Engineer: A tyrosine on one of the target's helices lies against the binder, with leucines around it. The target is a DUF366 domain-containing protein from Bdellovibrionales, and the binder is an 84-residue minibinder.

Target: MRMETSFIEKKFAYDGSQLRSLFAYLDHGILGPSIVSWVGACSIPFDHMVDGEDLLEKAVIQSDEMLHFIIEVFDRDLFSGVALQRLFASIAKDYVQTHGKGLLTGKSVRRDGDDIYLDTKKLSISIATRSPVSVMVHFAMNVTNKGTPVETLSLQDLQLDPVRVAEDLMSLFRREFESITIATQKVRPVP

Starting binder: GEEERKRRLFEELGEIYEKARKALDKFDPKMELSDAEKIVFLILVLENHLDAYERPKYNLDLEEVKSIIRQLREIIAYLERKYG

Computed backbone of the complex, before any changes:
Amino acid sequence: MRMETSFIEKKFAYDGSQLRSLFAYLDHGILGPSIVSWVGACSIPFDHMVDGEDLLEKAVIQSDEMLHFIIEVFDRDLFSGVALQRLFASIAKDYVQTHGKGLLTGKSVRRDGDDIYLDTKKLSISIATRSPVSVMVHFAMNVTNKGTPVETLSLQDLQLDPVRVAEDLMSLFRREFESITIATQKVRPVP
Amino acid sequence: GEEERKRRLFEELGEIYEKARKALDKFDPKMELSDAEKIVFLILVLENHLDAYERPKYNLDLEEVKSIIRQLREIIAYLERKYG
């Protein structure tokens, strides 16, 4: 099964409500495994949080401008979704290391699970979760550092264009997802 | 033989897939979310089997595929009664 990719031109804020089953299908007409991306603010109200640590700490997630990705895949368990989340983070980290400039010059970005850092400055947020019919990932990277509650790293700091980043990452991730899918279809179980 | 049985099953998969896609398109604006989730999921699982069928060393689980076809027929009939 092929994965659809789409960059959504209209800007809108991510508030957590987009992380729900069939978001790409119901809002954007994209049926099946998909990754969609857009630029928008991020403000997650307490009642939309799915991360247990964030709920316990009553944390507020805010940014004036992030590059958002929502991945939805079907007939997979949550473990697979978390693995795909970390695969996406790994692809994003390698991409940023290869193409980034500015603050990255002479330095290495670090991936820790699903998080990407330059020194102590965090570039990204993400969560992997279940819906009734799918596993879903929200992954977002700061486009600028405006409106963030702490010192963060952004695509602006690295002189990276968010639309180009979105298109390249979606293409790379689709390729990996399709390769993984084919690999699962070529093997038989061992005794 | 087995080759003829697989060919007939593949033809049945294609037929039910097309019927399911038409039902989804026909009822999409009316469907409750849970109905949409169910038919979409079954369509996508079926697509996985159609894609895998053409792979080298594919091992078709005949009972799983027959179950999916049966469930798709049932949900299509259900959608016709409820929204038709």
């Amino acid at each position: 099964m092929r994965m659809e990719t789409s960059f959504i031109e209209k800007k809108f804020a991510y508030d957590g409500s987009q992380l729900r089953s069939l978001f790409a299908y119901l809002d954007h007409g994209i049926l099946g495994p998909s990754i969609v991306s857009w630029v928008g603010a991020c403000s997650i109200p307490f009642d939309h949080m799915v991360d247990g640590e964030d709920l316990l700490e009553k944390a507020v997630i805010q940014s004036d401008e992030m590059l958002h990705f929502i991945i939805e895949v079907f007939d997979r368990d949550l473990f697979s979704g978390v693995a795909l989340q970390r695969l996406f983070a790994s692809i994003a980290k390698d991409y940023v290391q290869t193409h980034g400039k500015g603050l990255l010059t002479g330095k290495s970005v670090r991936r820790d699970g699903d998080d990407i850092y330059l020194d102590t400055k965090k570039l990204s947020i993400s969560i992997a979760t279940r819906s009734p019919v799918s596993v879903m990932v929200h992954f977002a990277m700061n486009v600028t550092n405006k409106g963030t509650p702490v010192e963060t790293l952004s695509l602006q700091d690295l002189q990276l264009d968010p639309v180009r980043v979105a298109e390249d990452l979606m293409s790379l991730f689709r390729r990996e997802f399709e390769s993984i899918t084919i690999a699962t279809q070529k093997v038989r179980p061992v005794p | 033989g087995e080759e003829e049985r697989k060919r007939r099953l593949f033809e049945e998969l294609g037929e039910i897939y097309e019927k399911a896609r038409k039902a989804l398109d026909k009822f999409d604006p009316k469907m409750e979310l849970s109905d949409a989730e169910k038919i979409v999921f079954l369509i996508l699982v079926l697509e996985n089997h159609l894609d895998a069928y053409e792979r080298p060393k594919y091992n078709l689980d005949l009972e799983e595929v027959k179950s999916i076809i049966r469930q798709l027929r049932e949900i299509i009939a259900y959608l016709e009664r409820k929204y038709g």

How do they meet?

Analyst: Binder helix 1 covers that tyrosine, target Y25, along with L31. Helix 2 runs from target S21 and L22, past F74 and D75, to M1 and Q185. Every structure and binding effect here is predicted by computer, not measured.

Engineer: What does the first trial, L44->V in helix 2, do?

Analyst: It ranks better and becomes the running best. Leucine touches target M1, G32 and F74, whereas valine sits against P33 and F74. Binder V40 also reaches target Y25, so the smaller side chain may let the helix settle more snugly.

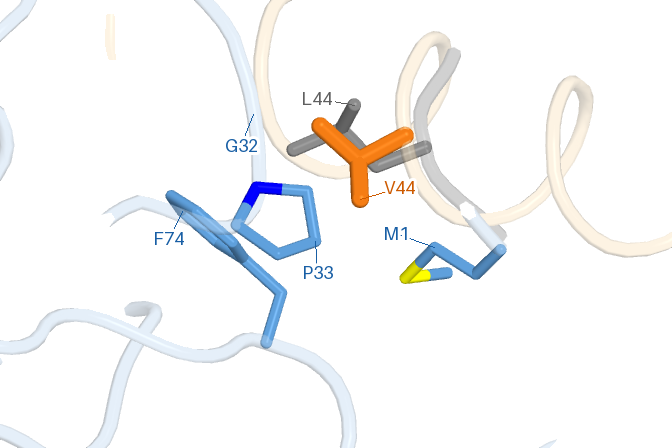
L44->V near target M1, G32, P33 and F74, with the old side chain gray, the new one orange and target residues blue. Each close-up shows one of several predicted models, with close polar atoms joined by dashes; the description keeps to bonds found in a majority of the models.

Engineer: And L33->S/F41->D, on the same helix?

Analyst: Computed binding goes down sharply, and the binder has no reliable placement. L33 only grazes target S21 and L26, while F41 rests on target F74, D75 and V133. Replacing that ring with a negative charge beside D75 is the likelier cause, though the mutations aren't separated.

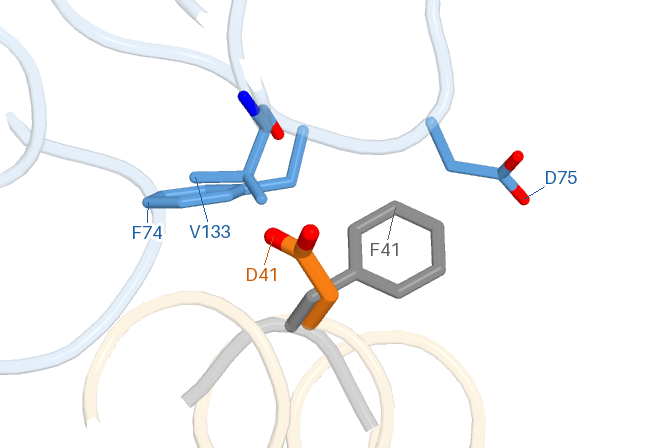
F41->D, laid onto the earlier design's pose, with target F74, D75 and V133.

Engineer: How about E37->V, also in helix 2?

Analyst: It ranks far worse. The glutamate hydrogen-bonds to target S21 and lies along L22, P132 and V133; with valine, no convincing complex emerges. Valine probably lacks both the reach and the polar tip for this spot.

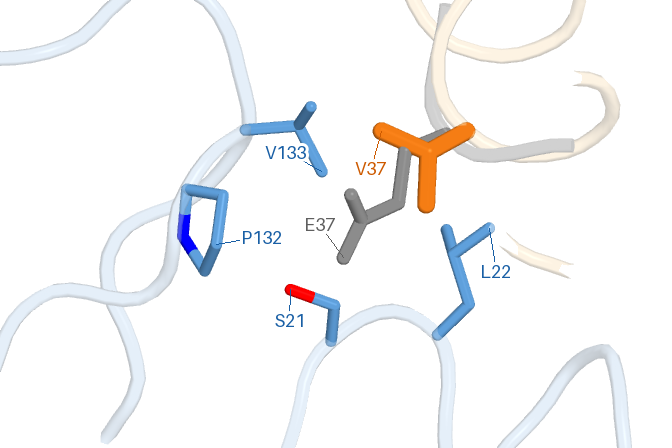
E37->V with target S21, L22, P132 and V133.

Engineer: What happens with V40->F, a turn further along?

Analyst: It is predicted to diminish binding. The ring keeps valine's contacts with target L22, Y25, L31 and F74 and adds G32. However, binder L24 loses target L31, and binder V44 loses target P33, suggesting that the bulk displaces its neighbors.

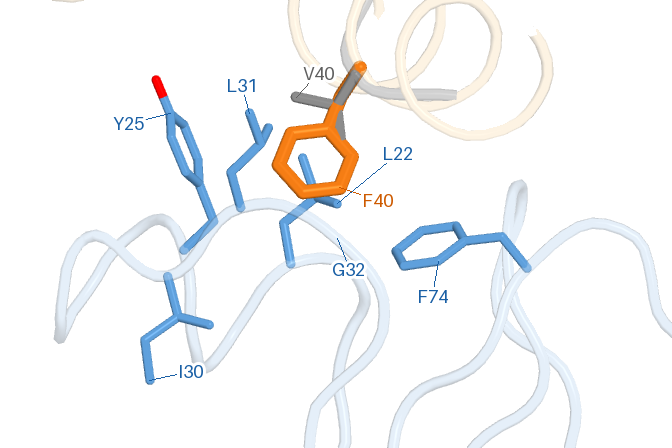
V40->F among target L22, Y25, L31, G32 and F74.

Engineer: And V44->F?

Analyst: That ranks far worse. Valine fits against target P33 and F74, but phenylalanine leaves the docking uncertain. With valine ahead of both leucine and phenylalanine, space here appears tight.

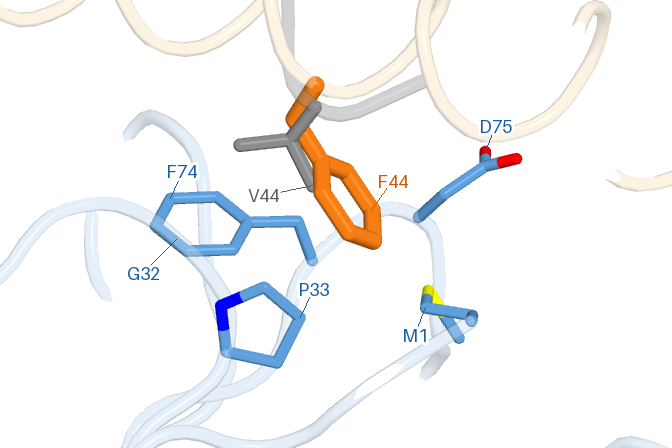
V44->F with target M1, G32, P33, F74 and D75.

Engineer: What does L33->F do?

Analyst: Computed binding goes down. Where leucine skims the surface, phenylalanine presses on target S21, L22 and L26. Binder E37 loses its packing against S21, so the ring may intrude on the glutamate's space.

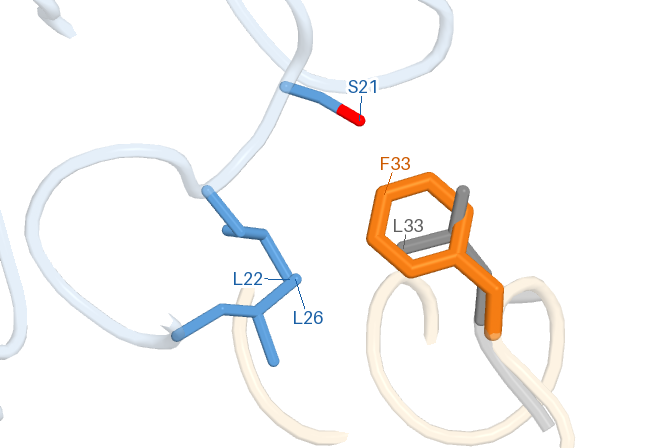
L33->F beside target S21, L22 and L26.

Engineer: How does D28->L in helix 1 fare?

Analyst: It is predicted to boost binding, and joins V44 in the running best. Aspartate both touches and hydrogen-bonds to target Y25; leucine keeps only the packing. The aromatic ring seems to gain more from a nonpolar neighbor than from that bond.

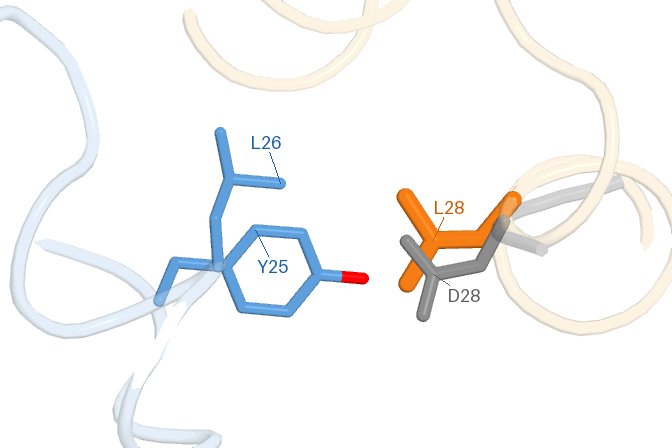
D28->L beside target Y25 and L26.

Engineer: What about L24->W/L28->I on that helix?

Analyst: The pair ranks far worse, with no dependable binding arrangement. Both leucines lie on target Y25, and L24 also meets target L31. Tryptophan may be too large, or isoleucine's branching may fit poorly; this trial cannot distinguish them.

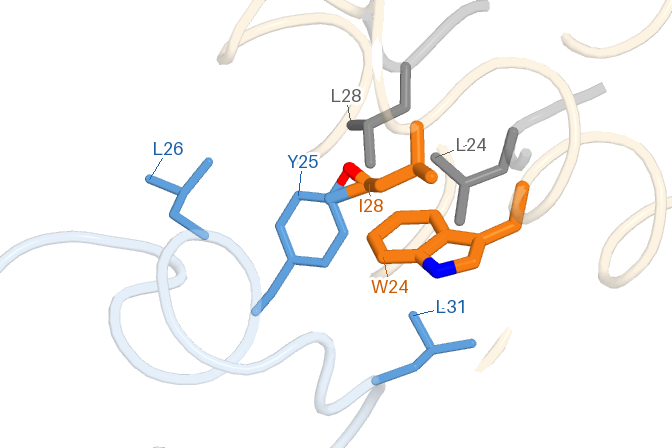
L24->W/L28->I with target Y25, L26 and L31.

Engineer: And V65->A in helix 3?

Analyst: Computed binding is essentially unchanged, so valine stays. Neither side chain makes a consistent contact with the target.

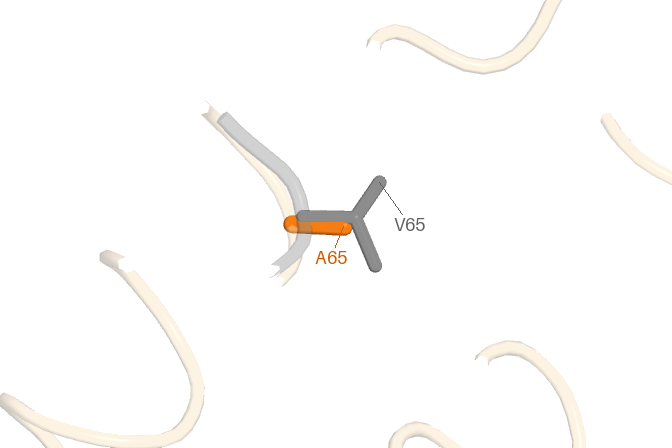
V65->A, with no target residue close enough to draw.

Engineer: What comes of E37->M?

Analyst: Computed binding goes down steeply. Methionine still touches target S21, L22, P132 and V133, but the hydrogen bond to S21 disappears, and binder V40 loses target F74. Length alone seems insufficient without glutamate's polar end.

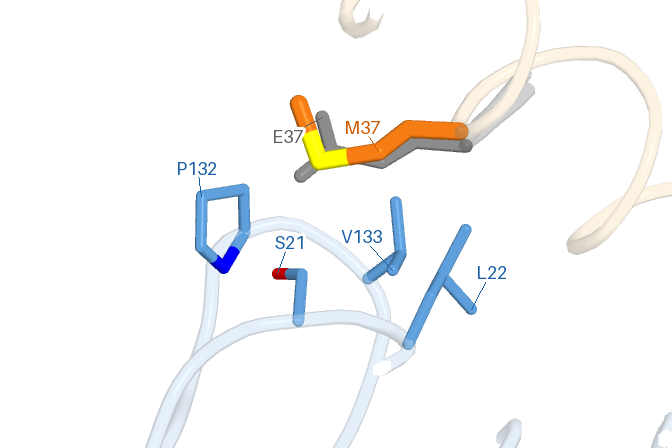
E37->M with target S21, L22, P132 and V133.

Engineer: And next door, A36->M?

Analyst: It ranks worse. Alanine hardly reaches target L22, while methionine covers L22 and L26. Binder E37 loses L22, and binder V40 loses target F74, so the added packing may come at the expense of more useful contacts.

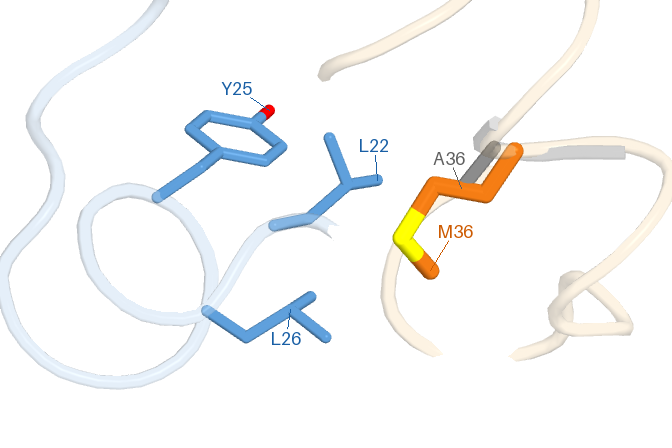
A36->M near target L22, Y25 and L26.

Engineer: How does L24->P/A52->M, in helices 1 and 2, compare?

Analyst: It is predicted to diminish binding. Proline keeps target Y25 but loses L31, while position 52 touches target Q185 either way. Binder R21 and D25 gain hydrogen bonds to the target, apparently without compensating. Proline may distort helix 1, but its effect isn't isolated.

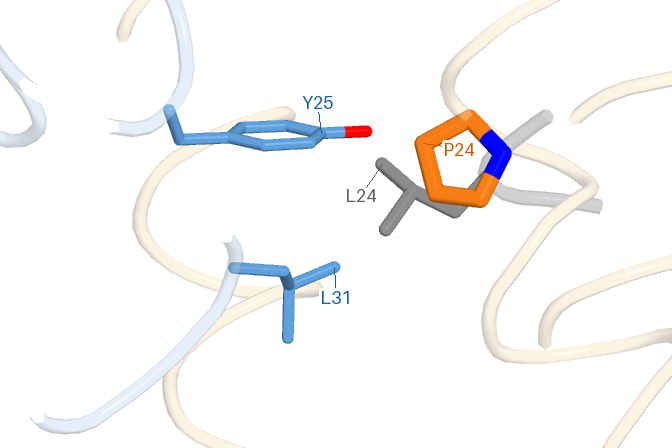
L24->P beside target Y25 and L31.

Engineer: What about N59->I, in the loop after helix 2?

Analyst: It ranks about level and isn't kept. Asparagine only brushes the target's C-terminal stretch. Isoleucine lies against target V187 and R188, and its backbone hydrogen-bonds to that of Q185. The contacts don't explain why nothing is gained.

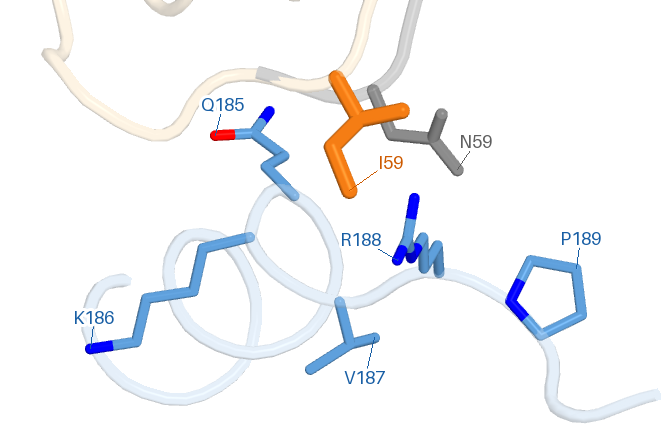
N59->I with target Q185, K186, V187, R188 and P189.

Engineer: And E47->K/K57->A, in helix 2 and that loop?

Analyst: Computed binding goes up, and both mutations enter the running best. E47 has no stable partner in the previous running best, whereas K47 meets target M1. A57 nestles against target K186, which K57 only skirts. Removing a positive charge near that lysine could help, but either mutation might be responsible.

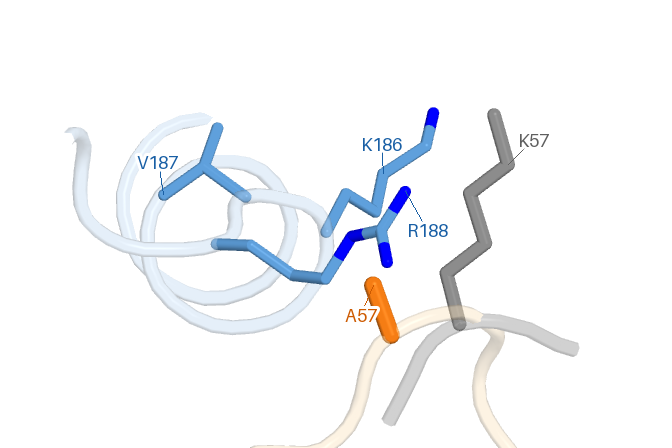
K57->A near target K186, V187 and R188.

Engineer: What does L24->F/E37->D do?

Analyst: It ranks far worse, and the binder's position becomes uncertain. Aspartate keeps the charge but may fall short of target S21, which glutamate bonds to. Phenylalanine may also crowd target Y25 and L31, where leucine fits.

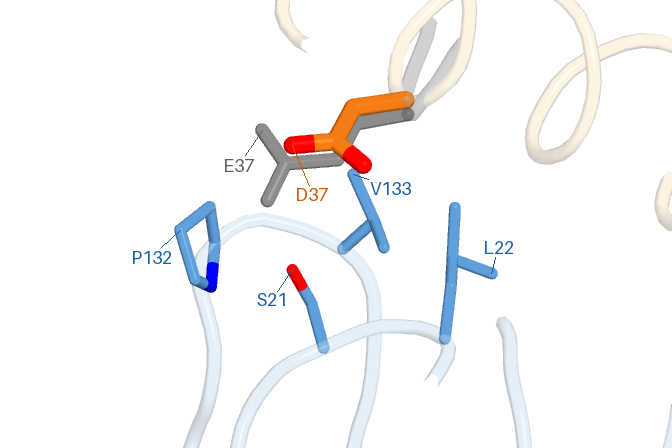
E37->D with target S21, L22, P132 and V133.

Engineer: How about A36->K/N48->S, both in helix 2?

Analyst: Computed binding goes down. Lysine, like alanine, makes only glancing contact around target L22, and serine preserves asparagine's hydrogen bond to the target M1 backbone. Despite some new contacts, binder L24, V40 and A52 lose target L31, F74 and Q185 respectively. That suggests a shifted fit, attributable to neither mutation alone.

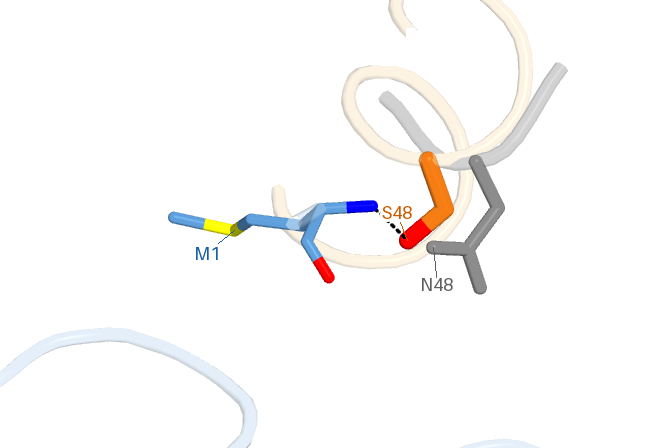
N48->S beside target M1.

Engineer: And P56->G/E64->R, in the loop and helix 3?

Analyst: This ranks better and is carried forward. E64 puts a negative charge near target D75, whereas arginine forms a salt bridge with it. Position 56 has no lasting target contact before or after, but binder Y58 gains a backbone hydrogen bond with target Q185 and contact with R188. Both the charge reversal and a more flexible loop could contribute.

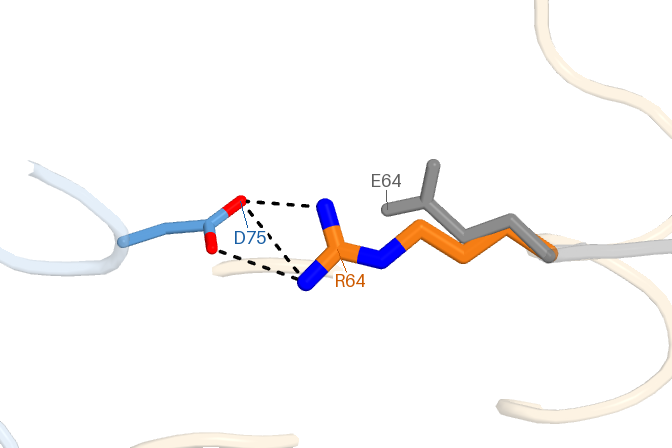
E64->R beside target D75.

Engineer: Which design is best overall?

Analyst: The one carrying D28->L/L44->V/E47->K/P56->G/K57->A/E64->R. It ranks far better than the start, with a confidently predicted interface.

Its sequence: GEEERKRRLFEELGEIYEKARKALDKFLPKMELSDAEKIVFLIVVLKNHLDAYERGAYNLDLERVKSIIRQLREIIAYLERKYG

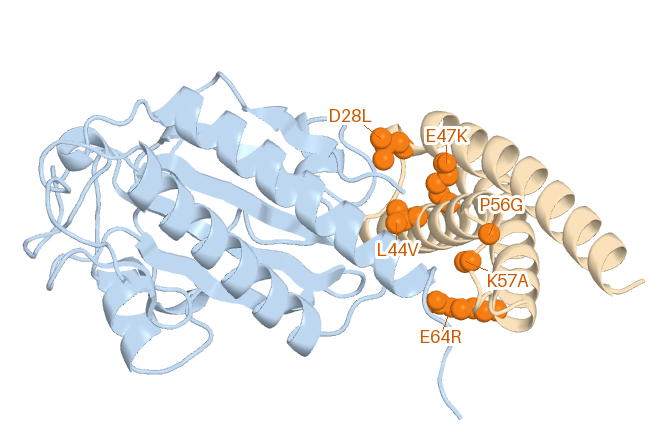
The final complex, with the target pale blue, the binder pale orange and side chains that differ from the start as orange spheres.

Engineer: So what does this target want from a binder?

Analyst: The predictions favor glutamate at binder position 37, bonded to target S21, and a closely fitted nonpolar surface: leucines at 24 and 28 on target Y25, valines at 40 and 44 against target F74, and probably phenylalanine at 41. Paired mutations suggest arginine at 64 opposite target D75, lysine at 47 by target M1, and small residues at 56 and 57 near the target's tail. The predictions disfavor replacing E37, putting aromatic rings at 33, 40 or 44, and enlarging 36. Less certainly, they argue against proline or large rings at 24 and acidic residues near target D75.